Shaping a nanobody against a bacterial heme-binding protein

Our target is a heme-binding protein from Pseudomonadota, or possibly one domain of it. The site is a patchwork of helices and loops, with a small contribution from a strand.

The target sequence is: MRVLMRQSAFALILSGLATPGALAAGSHLVSSQKLDWETATKLASEAVRICAAQGYSVTAAVVDPSGHQQAVVKGDTVPLQSLSVSYRKAYTAFSYGQAFDKNTTSELINAKLAGPENGALNTIPEVLFVPGGVTLRKADHRVIGGLGVSGAPGGDKDEACAKDAVAELQGEFQ

The starting nanobody is: QVQLVESGGGLVQVGGSLRLSCVVSGSTFSTALVGWYRQAPGKRREMVADIFSSGSTAYAGSVKGRFTISRDNAKKTSYLQMNNVKPEDTGVYYCRLISSLDYWGQGTQVTVSS

Co-folded model of the target and the binder:
Amino acid sequence: MRVLMRQSAFALILSGLATPGALAAGSHLVSSQKLDWETATKLASEAVRICAAQGYSVTAAVVDPSGHQQAVVKGDTVPLQSLSVSYRKAYTAFSYGQAFDKNTTSELINAKLAGPENGALNTIPEVLFVPGGVTLRKADHRVIGGLGVSGAPGGDKDEACAKDAVAELQGEFQ
Amino acid sequence: QVQLVESGGGLVQVGGSLRLSCVVSGSTFSTALVGWYRQAPGKRREMVADIFSSGSTAYAGSVKGRFTISRDNAKKTSYLQMNNVKPEDTGVYYCRLISSLDYWGQGTQVTVSS
């Protein structure tokens, strides 16, 4: 019992010295924020539900700051191609929304980011400058991911579903 | 129902020219990505040219400088102008449209003869 108590005392001392705030202040590491999986799933589900209420079967994909899918919700009758298209819209909205301070793939197109001077961007496999992607931002404007929707009868309708889902859940991104 | 109807294929002599057309119905065209792909006998389908909604283009290295992709949004039509054709340009040419989904045409045959 005396040896275990001394080991416990050393463990408590180490825990007290390793407070997360103190180590983070002095490190060469940075923190980034992303949605938790429950909120990412809610967001994707809400985009699908909003489009379904309009008679559209869609897939919604959420990407996190790694640029990978974090949540995917596929509607009941939307074609298989919606899996790749929703991902590429989400990726594009995340990556280039961050780089160019835009909020949707429509805004990226209108800023002519897919124009001749940026032709090399179109060779990136994950990139798709087509409406239906929304950049996910915190209240302080920091980008935390992207949402892409595919399957409505037009990319503008995909994007409307995505924007409405973000607007509904925006309070959870604080 | 989205339909992609290709036309303009056929027989063309080496060094000649041919223009392919793809007419799109049932989908938003002006914001879509349009592509032309080809498949030679015994080969995989390969990208030939893409045209984005902005008018920006991309080409396979083997056709750059010889082929020109264009679009007419008012007619919902894409064109592939094929100039100075070579025997290796022989194949089935497919129109591709990416809008809310990813759509393919049925293809049109191009045959380059000496």
């Amino acid at each position: 019992m005396r040896v275990l108590m001394r080991q416990s005392a050393f463990a408590l001392i180490l825990s007290g010295l390793a407070t997360p705030g103190a180590l983070a202040a002095g490190s060469h590491l940075v923190s980034s924020q992303k949605l938790d999986w429950e909120t990412a799933t809610k967001l994707a589900s809400e985009a699908v539900r909003i489009c379904a209420a309009q008679g559209y079967s869609v897939t919604a994909a959420v990407v996190d700051p790694s640029g990978h899918q974090q949540a995917v919700v596929k509607g009941d009758t939307v074609p298989l191609q919606s899996l790749s298209v929703s991902y590429r819209k989400a990726y594009t909205a995340f990556s280039y929304g961050q780089a160019f301070d835009k909020n949707t793939t429509s805004e990226l197109i209108n800023a002519k980011l897919a124009g001749p001077e940026n032709g090399a961007l179109n060779t990136i496999p994950e990139v798709l400058f087509v409406p239906g992607g929304v950049t996910l931002r915190k209240a302080d404007h920091r980008v935390i991911g992207g949402l892409g929707v595919s399957g409505a009868p037009g990319g503008d309708k995909d994007e409307a579903c995505a924007k409405d889902a973000v607007a509904e859940l925006q309070g959870e991104f604080q | 129902q989205v339909q992609l109807v290709e036309s303009g294929g056929g027989l063309v002599q080496v060094g000649g020219s041919l223009r392919l057309s793809c007419v799109v119905s049932g989908s938003t065209f002006s914001t879509a990505l349009v592509g032309w792909y080809r498949q030679a006998p015994g080969k995989r389908r390969e990208m030939v040219a893409d045209i984005f909604s902005s008018g920006s283009t991309a080409y396979a290295g083997s056709v750059k400088g010889r082929f020109t992709i264009s679009r007419d949004n008012a007619k919902k039509t894409s064109y592939l102008q094929m100039n100075n054709v070579k025997p290796e340009d022989t194949g089935v040419y497919y129109c591709r449209l990416i809008s809310s989904l990813d759509y393919w045409g049925q293809g049109t045959q191009v045959t380059v003869s000496s």

Numbering runs sequentially along each chain and follows no antibody scheme. At the start, the binder's third loop, CDR3, lies against target residues including Pro79, Gln81, Leu128 and Gly151. CDR2 meets the target's Ala114, Gly115 and Asn122, and CDR1 touches its Pro131. Every structure and outcome here is a computed prediction, with no laboratory measurement behind it. Each edit is made on the best design so far, the working design, and judged against it.

How would you classify T28N: affinity-enhancing, affinity-reducing or neutral? It is predicted to be neutral. In CDR1, Thr28 only grazes the target's Pro153, Gly154 and Asp156. Asparagine makes a hydrogen bond to Asp156, but elsewhere the binder's Thr31 and Ser56 lose contacts while its Leu101 gains one. These changes may cancel, and Thr28 stays.

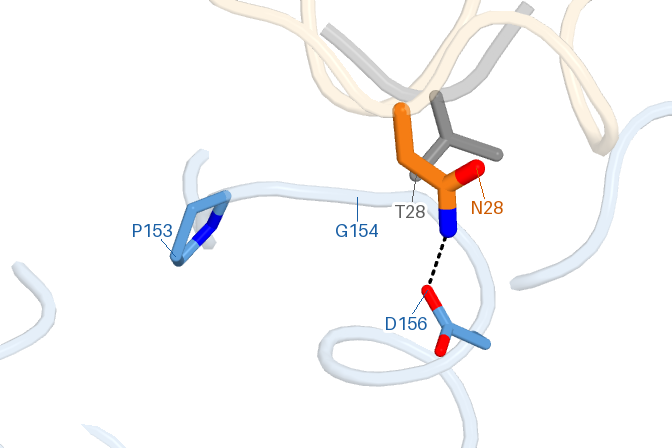
T28N beside target Pro153, Gly154 and Asp156, with the old side chain gray, the new one orange and the target's residues blue. Only one of the repeated predictions is pictured each time, with dashes for its possible hydrogen bonds; the text counts only contacts that most of the models share.

Should D102N go forward? No; it is predicted to undermine binding. Asp102 in CDR3 rests against the target's Gln81, and with asparagine there the nanobody cannot be placed reliably. The side chains are nearly the same shape, so the negative charge may matter, although the Gln81 contact does not show why.

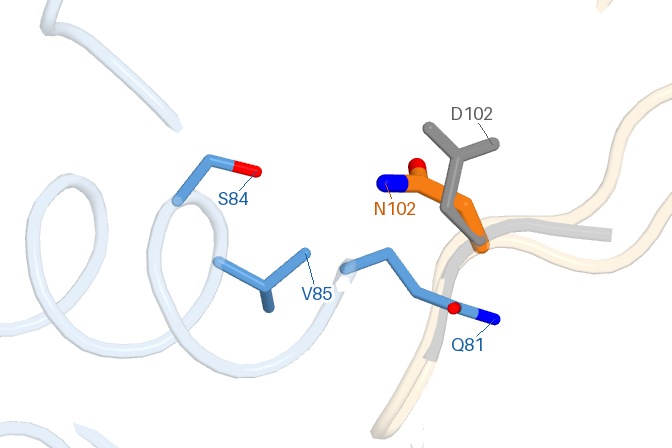
D102N with target Gln81, Ser84 and Val85.

Is S99K, in your view, a gain or a loss? It is a large predicted loss. Ser99 in CDR3 lightly touches the target's Val85, Lys89 and Val130, while the lysine design has no trustworthy bound structure. A long, positive side chain may be crowded here, or repelled by Lys89.

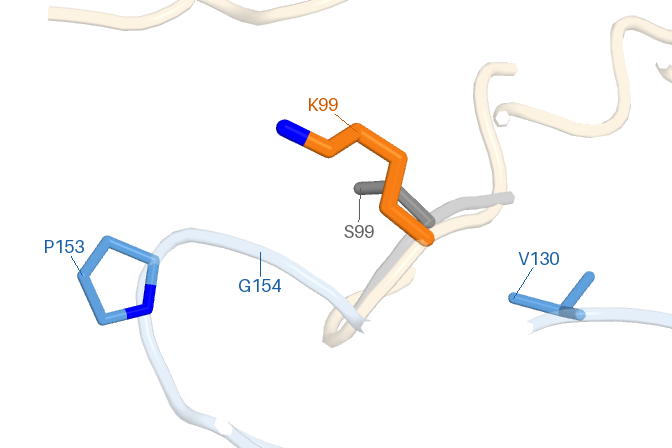
S99K with target Val130, Pro153 and Gly154.

In which direction does F52I push binding? Sharply upward, by prediction. Phe52 in CDR2 lies against the target's polar Asn122, whereas isoleucine meets its Phe129, a more natural partner for a hydrocarbon side chain. The binder's Ile98 also gains contact with target Val85, suggesting that the smaller residue lets the nanobody seat better. This becomes the working design.

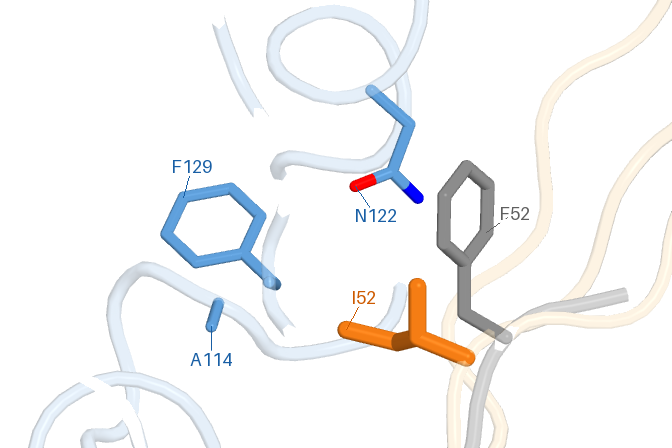
F52I with target Ala114, Asn122 and Phe129.

Would you estimate that S54W improves, impairs or maintains binding? It is expected to impair it. Ser54 in CDR2 touches the target's Ile109 and hydrogen-bonds to the backbone of Ala114. Tryptophan gives up that bond and spreads over target Ile109, Leu113, Ala114 and Phe129. Meanwhile the binder's Ile52 trades Phe129 for Asn122, and its Ser56 loses bonds to Ala114 and Gly115. New bonds to target Gly119 and Asn122 apparently do not compensate. The bulky ring probably disturbs its neighbours' fit, so serine stays.

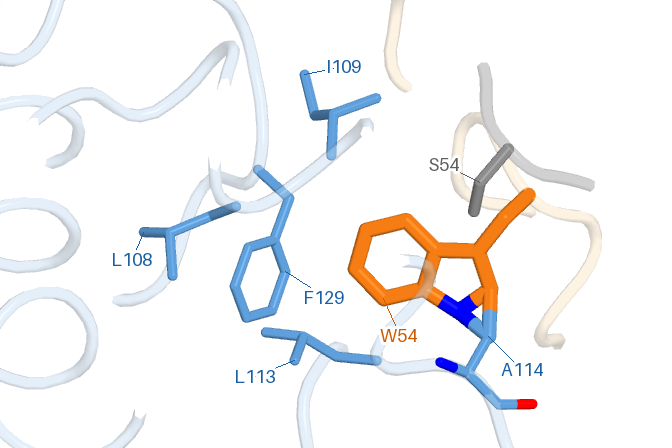
S54W with target Ile109, Leu113, Ala114 and Phe129.

Briefly, what does L101P do to binding? It severely impairs it in the prediction. Leu101 in CDR3 nestles against the target's Pro79, Ser82 and Gly151, and with proline no dependable arrangement emerges. Proline has less reach and constrains the backbone, either of which could spoil the loop's fit.

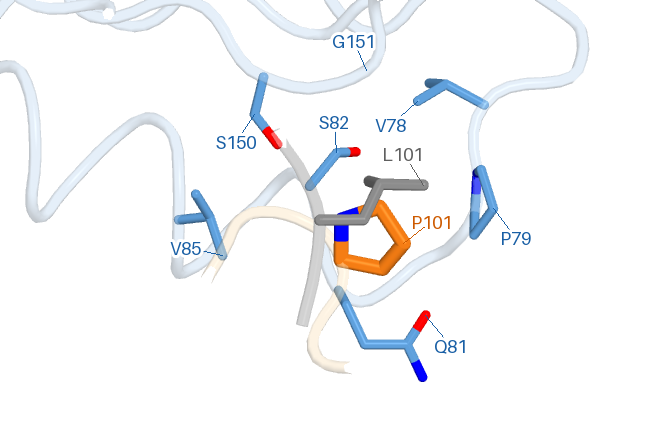
L101P laid onto the earlier design's pose, with target Pro79, Ser82 and Gly151 among the surrounding residues.

Does R96D count as enhancing, reducing or neutral? It strongly reduces predicted affinity. Arg96 in CDR3 sits near the target's Arg88, so reversing its charge might seem to turn repulsion into attraction. Yet the aspartate design has no reliable placement. The contacts do not explain this; perhaps arginine supports the shape of its own loop.

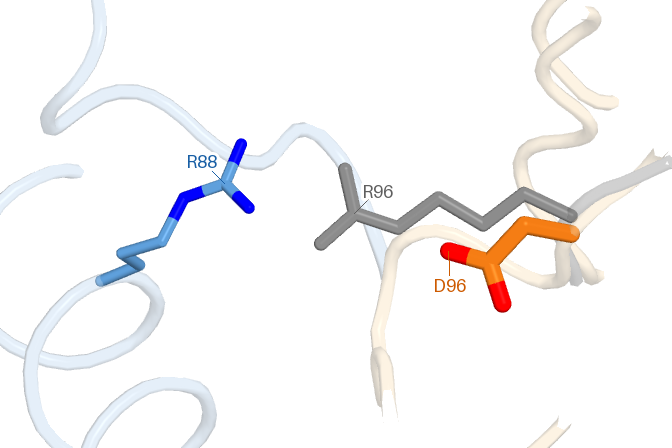
R96D laid onto the earlier design's pose, with target Arg88.

Does S54G deserve a place in the nanobody? It is optional, since predicted binding is about the same. Glycine loses serine's bond to target Ala114 and only skims Ile109. Nearby, the binder's Ser56 exchanges its own bond to Ala114 for bonds to target Gly119 and Asn122, which may make up the difference. The working design keeps Ser54.

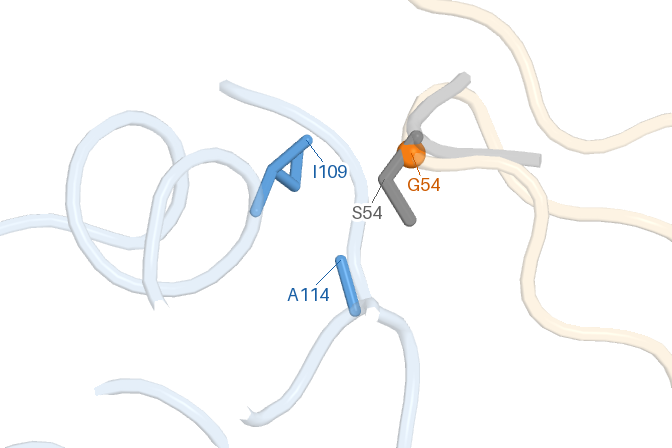
S54G with target Ile109 and Ala114.

Would you call S99G a gain or a loss? Neither; it is computed to be a wash. In the working design, Ser99 hydrogen-bonds to the target's Lys89 through its backbone, and glycine does the same. The serine side chain thus seems to add little, and the edit is not carried forward.

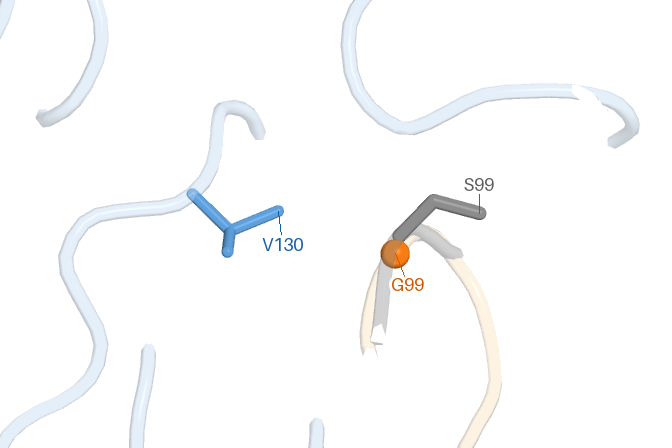
S99G with target Val130.

Which way does L101K move binding? Steeply downward, the prediction says. Leucine's fit against target Pro79, Ser82 and Gly151 gives way to a complex too uncertain to interpret. Lysine is long enough, but may pay heavily for bringing a charge into that snug spot. Taken with proline, it suggests that leucine's shape and nonpolar surface matter.

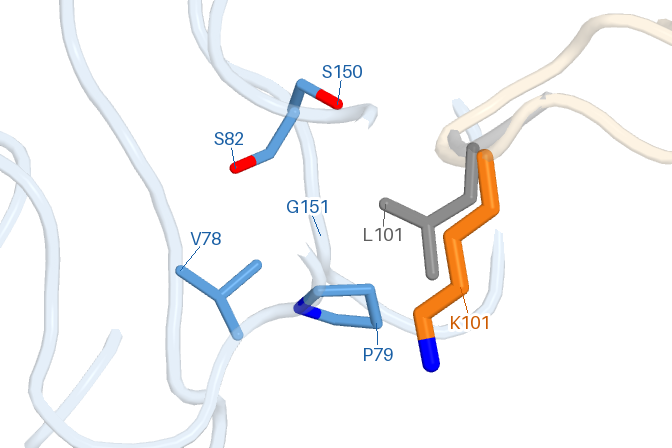
L101K with target Val78, Pro79, Ser82, Ser150 and Gly151.

Is S99R likely to improve, impair or maintain binding? It is expected to impair it greatly. Where serine offers a backbone bond to target Lys89, arginine leaves the binding geometry unresolved. This echoes lysine at the same position, though we cannot separate length from positive charge as the cause.

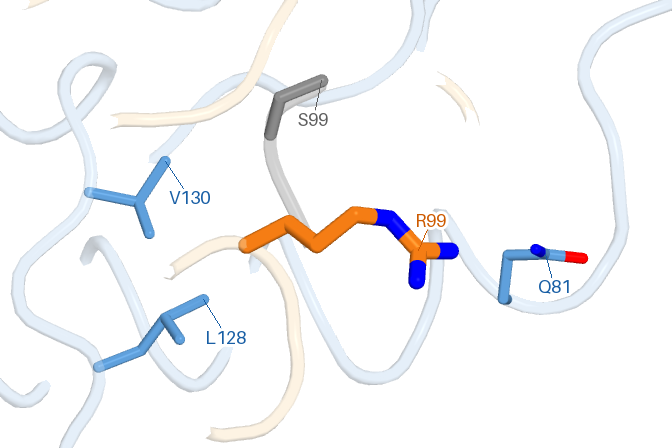
S99R with target Gln81, Leu128 and Val130.

In short, what does S99D do? It improves predicted binding. Aspartate keeps the backbone bond to the target's Lys89, settles against Gly154 and hydrogen-bonds to the backbone of Gly155. The binder's Ser100 loses side-chain bonds to target Gly151 and Asp158, apparently an affordable price. A short, negative group plausibly suits a spot near lysine and backbone amides, which would also fit glycine adding nothing and the long, positive residues faring badly. Asp99 joins Ile52 in the working design.

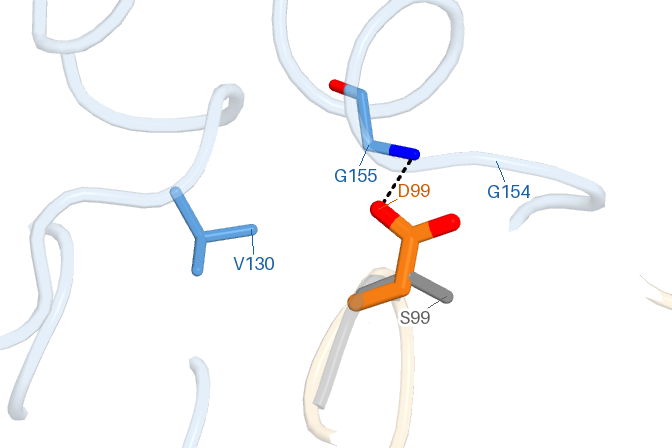
S99D with target Val130, Gly154 and Gly155.

Where does S100T belong: enhancing, reducing or neutral? It is modelled as affinity-reducing. Ser100 in CDR3 hydrogen-bonds with the target's Ser150, Gly151 and Ala152 and lies against Gly151 and Gly154. Threonine keeps all this, presses on Ala152 and restores the side-chain bonds to Gly151 and Asp158. The contacts leave the loss unexplained, though the extra methyl might strain a close fit. Serine stays.

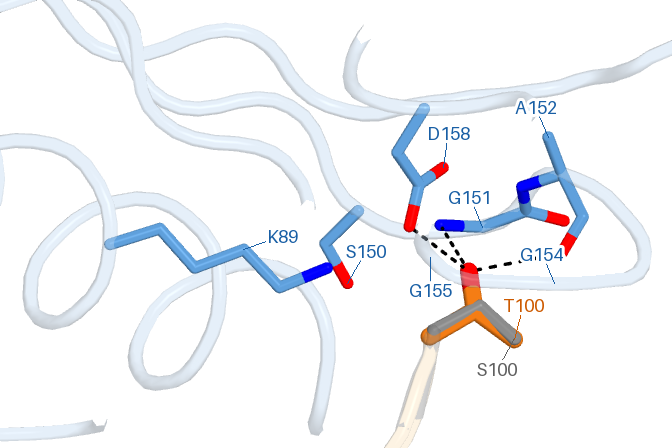
S100T with target Ser150, Gly151, Ala152, Gly154 and Asp158.

Should L33I be carried forward? No; it is predicted to weaken binding. Leu33 in CDR1 just brushes the target's Leu128 and Val130. Isoleucine makes fuller contact with these and with Phe129, and the binder's Ser100 regains its bonds to Gly151 and Asp158. Again, added contacts do not account for the result. Branching next to the backbone may be awkward within the nanobody itself.

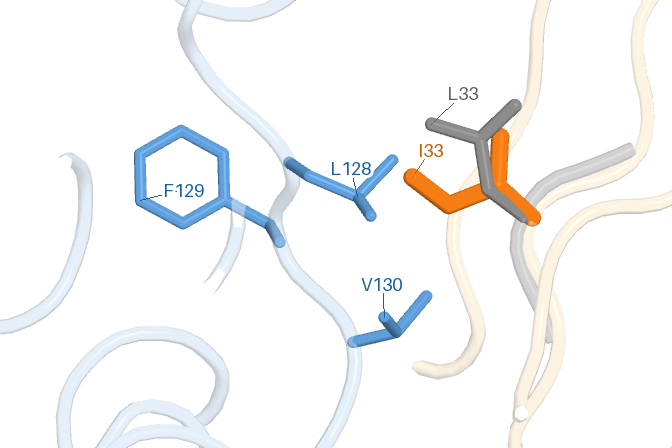
L33I with target Leu128, Phe129 and Val130.

Do you see a gain or a loss in S56T? The prediction is a gain. In the current working design, Ser56 of CDR2 sits only loosely by the target's Ala114, Gly115, Gly119 and Asn122. Threonine bonds to the backbone of Ala114 and rests on Gly115. Its methyl may supply packing while holding the hydroxyl in place. Thr56 enters the working design.

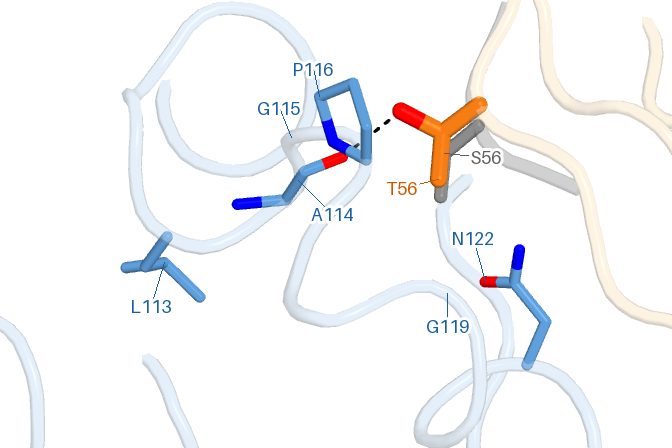
S56T with target Ala114, Gly115, Gly119 and Asn122.

Where does D50N send binding? Upward, as computed. Asp50 in CDR2 hardly engages the target's Asn122, whereas asparagine hydrogen-bonds to that residue's backbone. An amide can donate a hydrogen bond to a backbone carbonyl and a charged carboxylate cannot, which is a likely reason for the gain. The edit is kept.

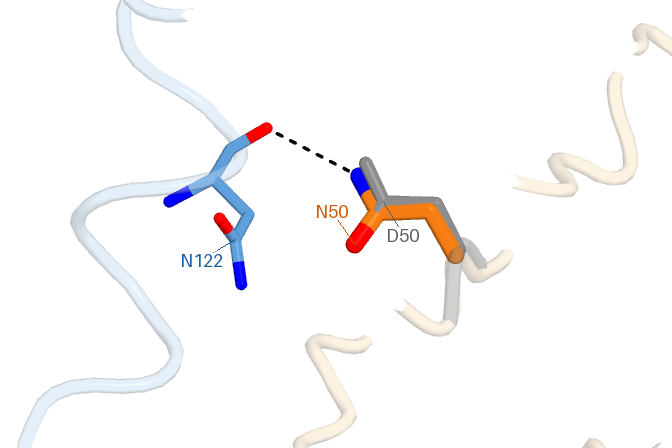
D50N with target Asn122.

The best design overall carries D50N, F52I, S56T and S99D. It is predicted to bind far better than the start, and its interface is modelled with confidence.

Its sequence is: QVQLVESGGGLVQVGGSLRLSCVVSGSTFSTALVGWYRQAPGKRREMVANIISSGTTAYAGSVKGRFTISRDNAKKTSYLQMNNVKPEDTGVYYCRLIDSLDYWGQGTQVTVSS

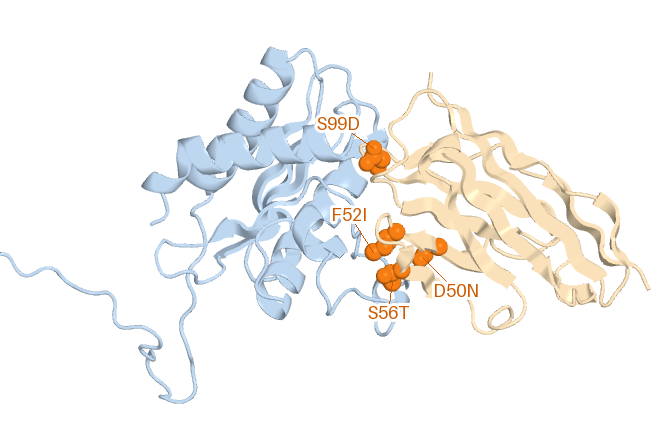
The whole final complex, with the target pale blue, the binder pale orange and the side chains changed by D50N, F52I, S56T and S99D as orange spheres.

So what does this target want from a binder? In CDR3, the predictions favor nonpolar side chains flanking short polar ones. Ile98 covers the target's Val85 and Leu128, and Leu101 fits against its Pro79, Ser82 and Gly151. Between them, Asp99 and Ser100 hydrogen-bond along the target's glycine-rich stretch from Ser150 to Gly155. Arg96 and Asp102 are worth keeping, though each is tested against only one alternative.

In CDR2, the predictions favor modest side chains: isoleucine at 52 against the target's Phe129, an amide at 50 for the backbone of its Asn122, and threonine at 56 for its Ala114 and Gly115. Position 54 does well with something small, either serine or glycine.

They disfavor large aromatic rings at binder positions 52 and 54, long positive residues at 99, proline or lysine at 101, charge reversal at 96 and the neutral amide at 102. They also prefer leucine to isoleucine at 33 and serine to threonine at 100, even though those replacements touch more of the target.